# Minibinder design against a PaaI family thioesterase

The target was a PaaI family thioesterase from Pseudomonadota.

Target sequence: MAFSGLDLANAIKARKNPLPLPPWVEHMRVHEENLVHTVEPGRIGSTWMPGKQFSLPDGYVQGGLLTALADGGQWLTIATTLDALEAWVTLDLHIRFVRPIKAGEQVEIESRVLNRSKTSAILETTFTRADGKLAAKVTGGWSKSETRNVVALQPE

Starting binder: NNEEKLAELLSELIILLKFLNYLIEQLKKSPGNPKLEKQYIKYIKKAIKAIDETIKEIEEVVEKIKKQ

Predicted structure:
């Protein structure tokens, strides 16, 4: 029985991934607030309830922090297309901010593979507010790494 | 319903067993690196604990199915 990237994503959805969390995920409590509910090859959906640790003093989520969530979500989404775990690294993330997100209000996050070859991938992540309106979109470019350890790269 | 929950738990157990095997294979690839070996042994222990907890959940659901 081989362990696939889809298996990893399903373990995360079930809250049963025994690998350690990246320290920043643990400190920011991402794993407590961003809950995966949909796992399909090339698509991950989650519901995020951002806490105050993500917000500016006026209660709005700091826009740059969305990029970090998209980075982790896109990595996992690439993994769902792999028969075995492989090391993939971020080349770029481009974010467009459309509407503000308020801490304490629910956000739907969806990542999907737009295109993948053996060594490269293009992904998209959307952040959608509880009112159904788009808050942000992240386009990501990714490359397979021949030198990085896949376990060291596993995000939440 | 209990039958759907049982199917979910069985699928999760299979994933955890595959994960345990993956971790054991990674441990085999790390001789001569005691720090990495310690890390994989720690992960294996966590996986075994998750497996045990999932088996207990299965036992509980099976008891509920018996009582239907």
């Amino acid at each position: 029985m081989a362990f696939s990237g889809l298996d990893l994503a399903n373990a995360i959805k079930a809250r049963k991934n025994p690998l350690p969390l990246p320290p920043w995920v643990e400190h920011m409590r991402v794993h407590e607030e961003n809950l995966v509910h949909t796992v399909e090859p090339g698509r991950i959906g989650s519901t995020w309830m951002p806490g105050k640790q993500f917000s500016l003093p006026d209660g709005y989520v700091q826009g740059g922090l969305l990029t970090a969530l998209a980075d982790g979500g896109q990595w996992l989404t690439i993994a769902t297309t792999l028969d075995a775990l492989e090391a993939w690294v971020t080349l770029d993330l481009h974010i467009r901010f459309v509407r503000p997100i308020k801490a304490g209000e629910q956000v739907e996050i969806e990542s999907r593979v737009l295109n993948r070859s053996k060594t490269s991938a293009i992904l998209e992540t959307t952040f959608t507010r509880a009112d159904g309106k788009l808050a942000a979109k992240v386009t990501g470019g990714w490359s397979k790494s021949e030198t990085r350890n896949v376990v060291a790269l596993q995000p939440e | 319903n209990n039958e759907e929950k049982l199917a979910e738990l069985l699928s999760e157990l299979i994933i955890l067993l595959k994960f345990l095997n993956y971790l054991i294979e990674q441990l085999k690839k790390s001789p001569g690196n005691p720090k990495l070996e310690k890390q994989y042994i720690k992960y294996i222990k966590k996986a075994i604990k998750a497996i045990d907890e999932t088996i207990k959940e299965i036992e509980e659901v099976v008891e509920k199915i018996k009582k239907q």

All structures and effects on binding were computed predictions, and none was measured.

## Lysine in place of Tyr43

Lysine in place of Tyr43, on the binder's second helix, probably left it binding far less tightly. The tyrosine had packed on target Pro20, whereas lysine reached target Leu153, and binder Tyr22 and Thr54 lost contacts too. A flexible, charged chain was presumably a poor substitute for an aromatic ring against proline. The starting design remained the incumbent.

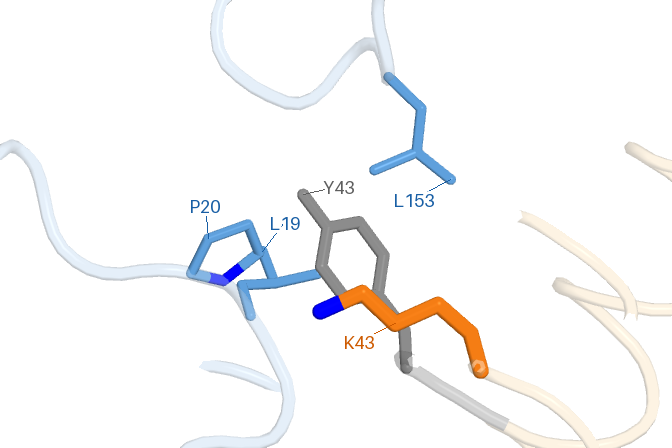
Lysine (orange) in place of Tyr43 (gray), with target Leu19, Pro20 and Leu153 (blue). Only one of the repeated predictions is pictured each time, with dashes for its possible hydrogen bonds; the text goes by what most predictions agree on, which may be fewer bonds.

## Lysine in place of Ile15

With lysine in place of Ile15, on the first helix, the variant was probably a far weaker binder than the incumbent. Isoleucine had rested against target Asp7. Although lysine might have paired with that acid, no reliable binding arrangement emerged, leaving the loss unexplained.

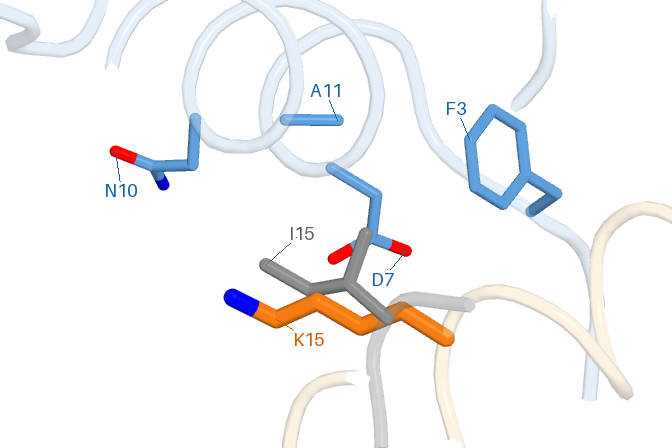
Lysine in place of Ile15, with target Phe3, Asp7, Asn10 and Ala11.

## Tyrosine at 12 and 15, phenylalanine at 46, glutamine at 57

With tyrosines in place of Glu12 and Ile15, phenylalanine in place of Lys46 and glutamine in place of Glu57, predicted affinity fell sharply. The binder shifted: Tyr12 hydrogen-bonded to the backbone of target Lys16, Tyr15 lay against target Phe3, Asp7 and Ala11, and Phe46 met target Pro20. However, both glutamates' salt bridges to target Lys16 were gone. The added packing may not have repaid that loss, though no mutation could be blamed individually.

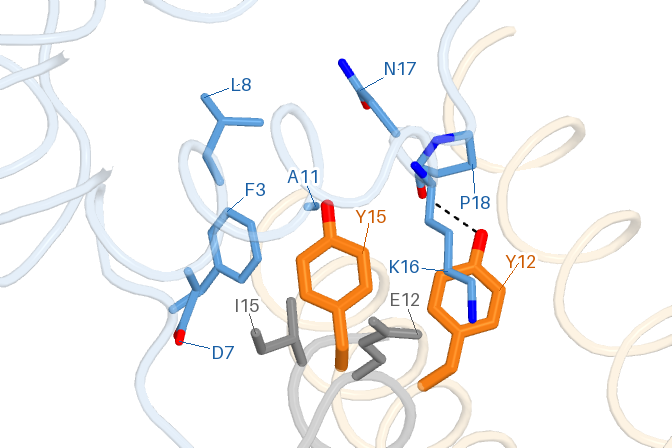
Tyrosines in place of Ile15 and Glu12, with target Phe3, Asp7, Ala11 and Lys16.

## Phenylalanine in place of Tyr40

Phenylalanine in place of Tyr40 probably left binding about as tight as before. This second-helix residue went from grazing target Val151 to packing on target Leu153, suggesting that its hydroxyl contributed little. The incumbent was kept.

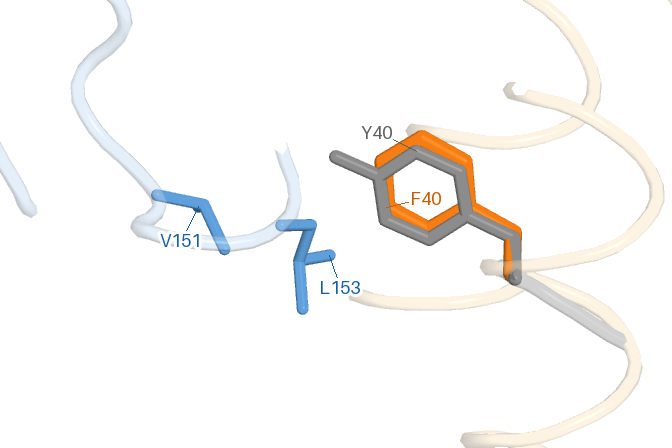
Phenylalanine in place of Tyr40, with target Val151 and Leu153.

## Arginine in place of Tyr43

Carrying arginine in place of Tyr43, the variant was probably weaker than the incumbent. Arginine kept the contact with target Pro20 and added Leu153, while binder Lys35 and Leu36 reached the target's C-terminal tail. Binder Tyr22 again lost target Leu85. Arginine's flat end may have imitated the ring better than lysine did, but neither matched tyrosine.

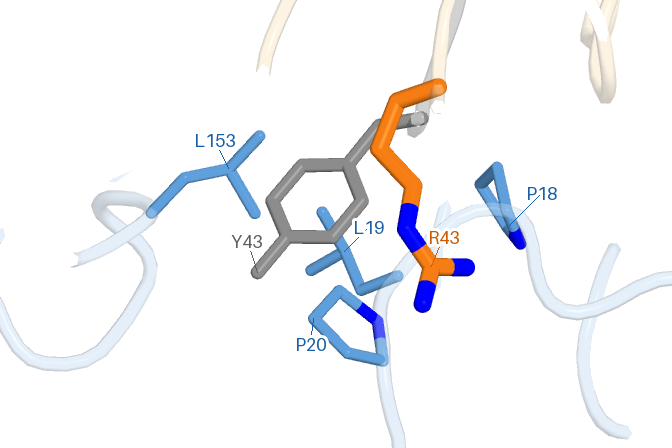
Arginine in place of Tyr43, with target Pro18, Leu19, Pro20 and Leu153.

## Isoleucine in place of Tyr22

Predicted affinity decreased with isoleucine in place of Tyr22. From the first helix, tyrosine had spanned target Phe3 and Leu85, while isoleucine reached only Phe3. The shorter, branched side chain apparently covered this hydrophobic patch less well.

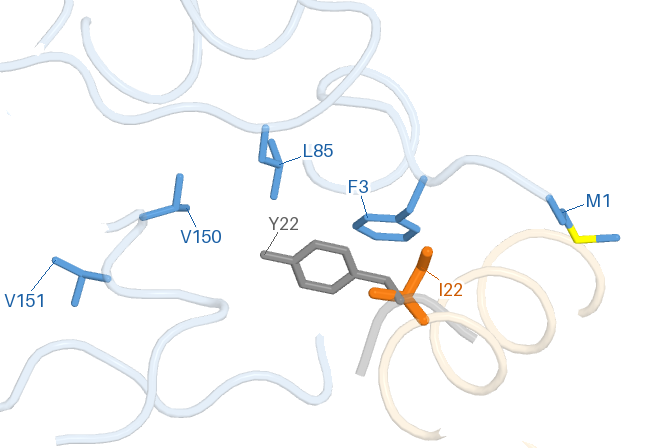
Isoleucine in place of Tyr22, with target Phe3 and Leu85.

## Serine at 12, tyrosine at 18, glutamine at 19, tryptophan at 22

Serine in place of Glu12, tyrosine in place of Lys18, glutamine in place of Phe19 and tryptophan in place of Tyr22 probably left binding far weaker. The variant could not be placed with confidence. These first-helix mutations removed the charges that paired with target Lys16 and Asp7, and put a polar group where phenylalanine had packed on target Phe3, Pro18 and Leu19. Any of them could have contributed.

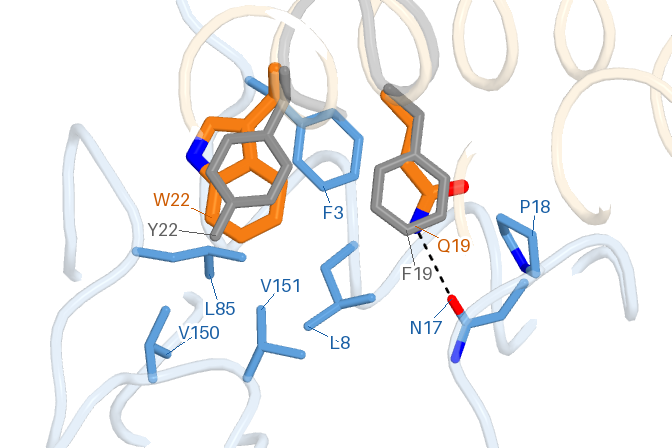
Glutamine in place of Phe19 and tryptophan in place of Tyr22, with target Phe3, Pro18 and Leu85.

## Tyrosine in place of Leu16

With tyrosine in place of the binder's Leu16, the variant probably bound much like the incumbent. Leucine had only brushed target Lys16, whereas tyrosine packed against it and hydrogen-bonded to its backbone. Binder Leu36 and Gln39 also gained the target's tail, but Tyr22 lost target Leu85 and Thr54 lost its hydrogen bond. Gains and losses may have cancelled, and the mutation was not kept.

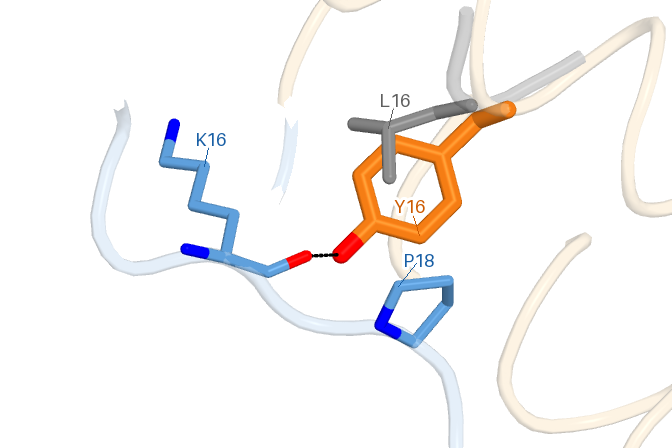
Tyrosine in place of binder Leu16, with target Lys16 and Pro18.

## Isoleucine in place of Thr54

Predicted affinity was roughly maintained with isoleucine in place of Thr54, on the second helix. The threonine's hydrogen bond to target Lys16 disappeared, as did binder Glu57's salt bridge, while binder Leu36 and Gln39 engaged the target's tail. Those polar links seemed replaceable, but the incumbent stood.

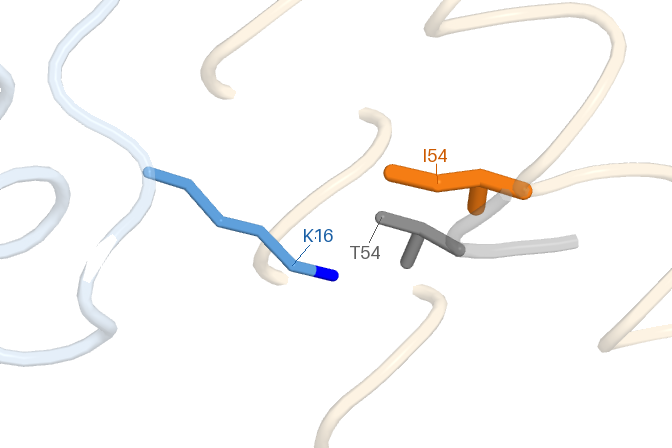
Isoleucine in place of Thr54, with target Lys16.

## Arginine in place of Ile15

Arginine in place of Ile15 probably left the binder holding the target more tightly. Where isoleucine had met only target Asp7, arginine lay along Asp7, Asn10 and Ala11. The binder shifted, gaining target Gln154 and Pro155, while its Glu12 lost target Ala14 and its Thr54 and Glu57 lost their bonds to target Lys16. Since lysine had fared badly here, arginine's reach and broad end were likelier explanations than charge alone. This variant became the incumbent.

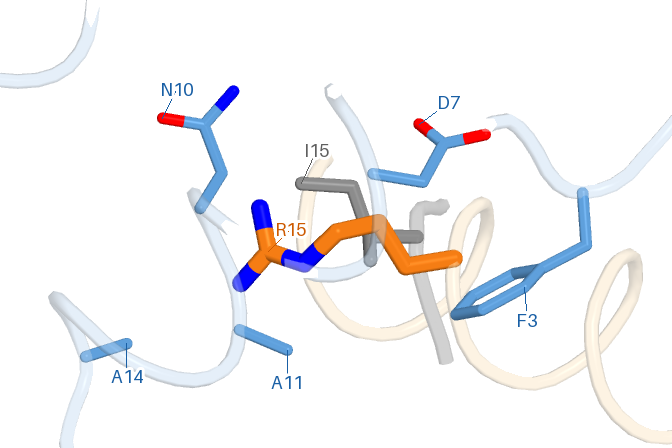
Arginine in place of Ile15, with target Asp7, Asn10 and Ala11.

## Arginine at 5, isoleucine at 15, methionine at 19, glutamate at 42

Carrying arginine in place of Lys5, isoleucine in place of Arg15, methionine in place of Phe19 and glutamate in place of Lys42, the variant was probably stronger than the incumbent. Met19 kept phenylalanine's partners, target Phe3, Pro18 and Leu19, and the restored Ile15 touched only target Asp7. Position 42 lost a salt bridge to target Glu156, and Arg5 sat near the like charge of target Lys16, neither an obvious benefit.

The binder shifted again, releasing target Gln154 and Pro155. Its Glu12 regained target Ala14, and its Tyr43 added target Leu19 and Val151. That closer hydrophobic fit may have explained the gain, though no single mutation could be credited. All were carried forward in the new incumbent.

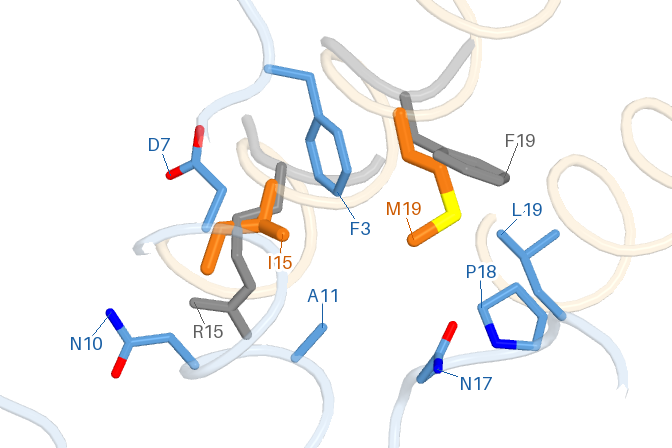
Methionine in place of Phe19 and isoleucine in place of Arg15, with target Phe3, Asp7, Pro18 and Leu19.

## Leucine in place of Ala47

Predicted affinity dropped with leucine in place of Ala47, on the second helix. Leucine packed on target Pro18, which alanine had only skimmed, and binder Thr54 traded packing on target Lys16 for a hydrogen bond. The contacts did not clearly explain the drop, although extra bulk may have disturbed the fit.

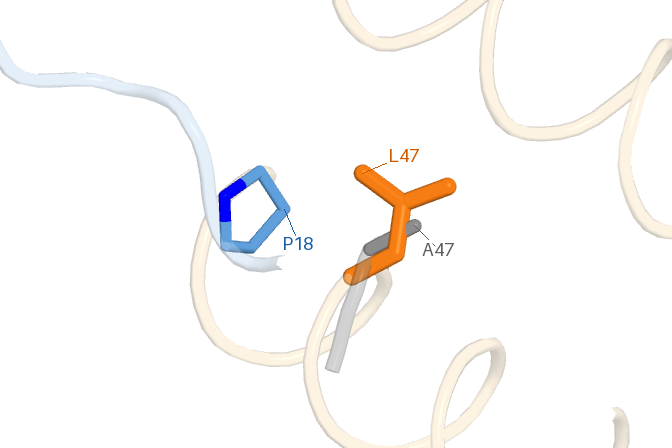
Leucine in place of Ala47, with target Pro18.

## Methionine at 16, lysine at 36 and 57, alanine at 43

Methionine in place of Leu16, lysines in place of Leu36 and Glu57, and alanine in place of Tyr43 probably left binding far weaker. Met16 packed on target Lys16 and Pro18, but neither new lysine held a steady contact, and the salt bridge from position 57 vanished. Ala43 gave up target Leu19, Pro20 and Val151. Losing that ring was a plausible cause, consistent with the earlier mutations there, but was not isolated.

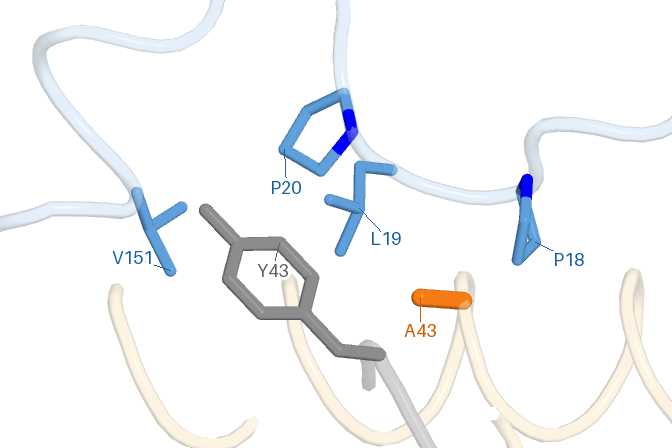
Alanine in place of Tyr43, with target Pro18, Leu19, Pro20 and Val151.

## Leucine at 5, lysine at 12, arginine at 22, phenylalanine at 36

With leucine in place of Arg5, lysine in place of Glu12, arginine in place of Tyr22 and phenylalanine in place of Leu36, the variant was probably far weaker than the incumbent. Its position on the target was uncertain. Lys12 may have repelled target Lys16, and Arg22 brought charge to the position that had covered target Phe3 and Leu85.

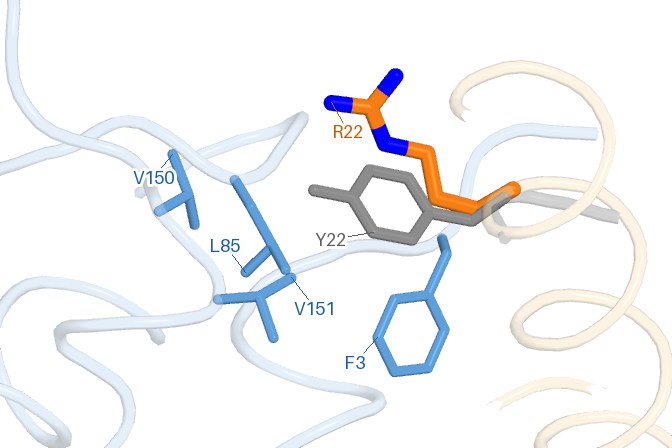
Arginine in place of Tyr22, overlaid on the incumbent's pose, with target Phe3 and Leu85.

## Histidine at 15, tyrosine at 18, aspartate at 22 and 43

With histidine in place of Ile15, tyrosine in place of Lys18 and aspartates in place of Tyr22 and Tyr43, predicted affinity decreased steeply. No dependable complex emerged. Short acids were presumably ill suited to the hydrophobic patches both tyrosines had covered, and Tyr18 could not keep lysine's salt bridge to target Asp7.

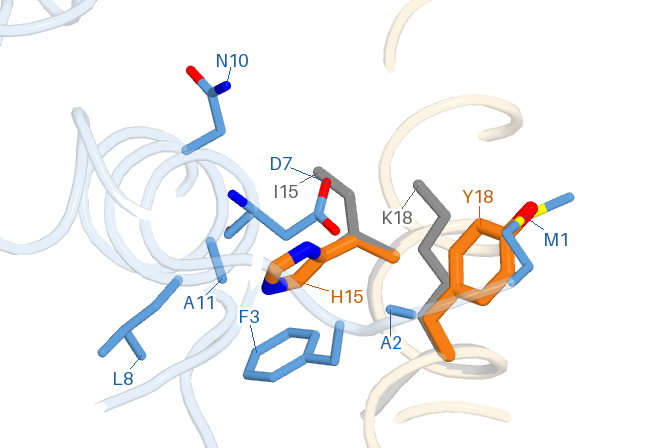
Histidine in place of Ile15 and tyrosine in place of Lys18, overlaid on the incumbent's pose, with target Met1, Phe3 and Asp7.

## Lysine at 11 and 63, phenylalanine at 19, glutamine at 37

Lysines in place of Ser11 and Glu63, phenylalanine in place of Met19 and glutamine in place of Glu37 probably left binding less tight. Only position 19 touched the target steadily, meeting Phe3, Pro18 and Leu19 with either side chain. Target Pro18 lost binder Ala50 and gained Ala47. Flexible methionine may have seated better than phenylalanine, but the other mutations also made the binder more positive, so the cause remained open.

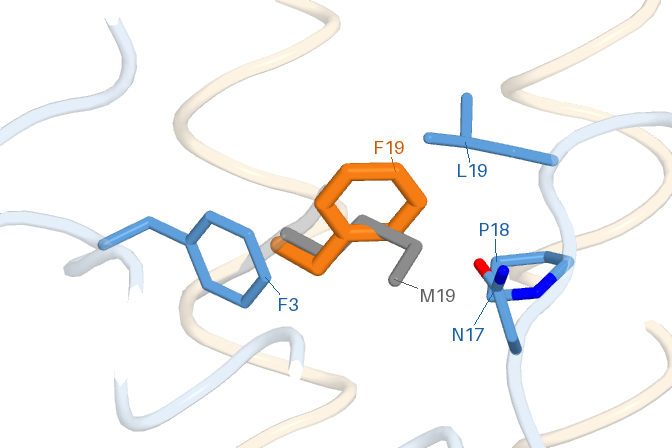
Phenylalanine in place of Met19, with target Phe3, Pro18 and Leu19.

## Phenylalanine at 9, tyrosine at 15, glycine at 18, leucine at 19

Carrying phenylalanine in place of Leu9, tyrosine in place of Ile15, glycine in place of Lys18 and leucine in place of Met19, the variant was probably far weaker than the incumbent. It found no convincing placement. Glycine removed the side chain that had packed on target Met1 and Phe3 and paired with Asp7, and may also have loosened the first helix. The other mutations' effects could not be separated.

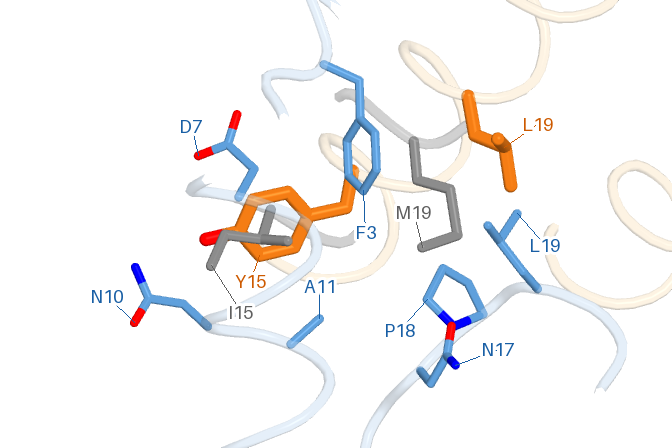
Leucine in place of Met19 and tyrosine in place of Ile15, with target Phe3, Asp7, Pro18 and Leu19.

## Aspartate at 12, serine at 22, glutamate at 46, leucine at 47

With aspartate in place of Glu12, serine in place of Tyr22, glutamate in place of Lys46 and leucine in place of Ala47, predicted affinity fell greatly. The binding arrangement was again unresolved. Leu47 had already been unfavorable alone, and serine removed the ring covering target Phe3 and Leu85. The shorter acids may also have fallen short of target Lys16 from position 12, and of target Pro18 and Pro20 from position 46.

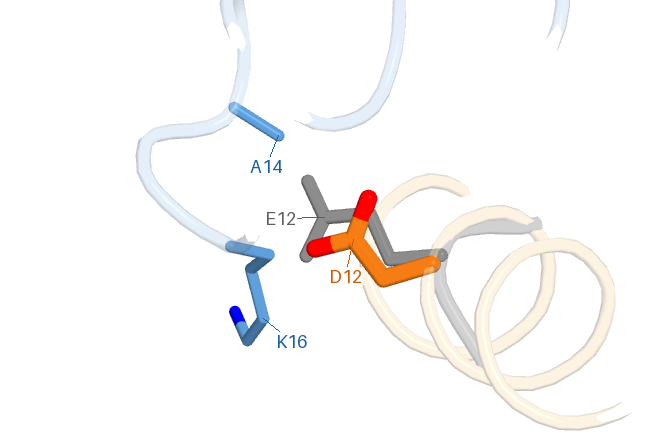
Aspartate in place of Glu12, overlaid on the incumbent's pose, with target Ala14 and Lys16.

## The final design and the target's preferences

The best design carried arginine in place of Lys5, methionine in place of Phe19 and glutamate in place of Lys42. It was predicted to bind far more tightly than the start, with a confidently modelled interface.

Final binder: NNEERLAELLSELIILLKMLNYLIEQLKKSPGNPKLEKQYIEYIKKAIKAIDETIKEIEEVVEKIKKQ

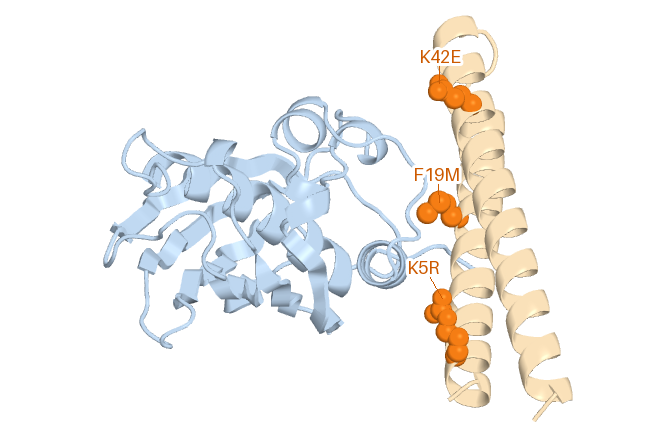
The final complex, with the target pale blue, the binder pale orange and side chains that differ from the start as orange spheres.

The predictions favored hydrophobic cover from both helices: binder Tyr22 on target Phe3 and Leu85, Met19 on target Phe3, Pro18 and Leu19, and Tyr43 on target Leu19, Pro20 and Val151. The tyrosines had the clearest support, since every single mutation at either lowered predicted affinity. Beside target Pro18, small alanine was preferred to leucine at binder position 47.

Around that core, the favored designs kept binder Lys18 against target Asp7 and binder Glu12 against target Lys16, although neither was tested alone. Binder Glu57's salt bridge and Thr54's hydrogen bond appeared less essential. Position 15 accepted isoleucine or arginine, but not lysine.

The predictions argued against charged or small side chains at binder positions 22 and 43, and against counting on added contacts with the target's tail, which accompanied better, unchanged and worse variants alike.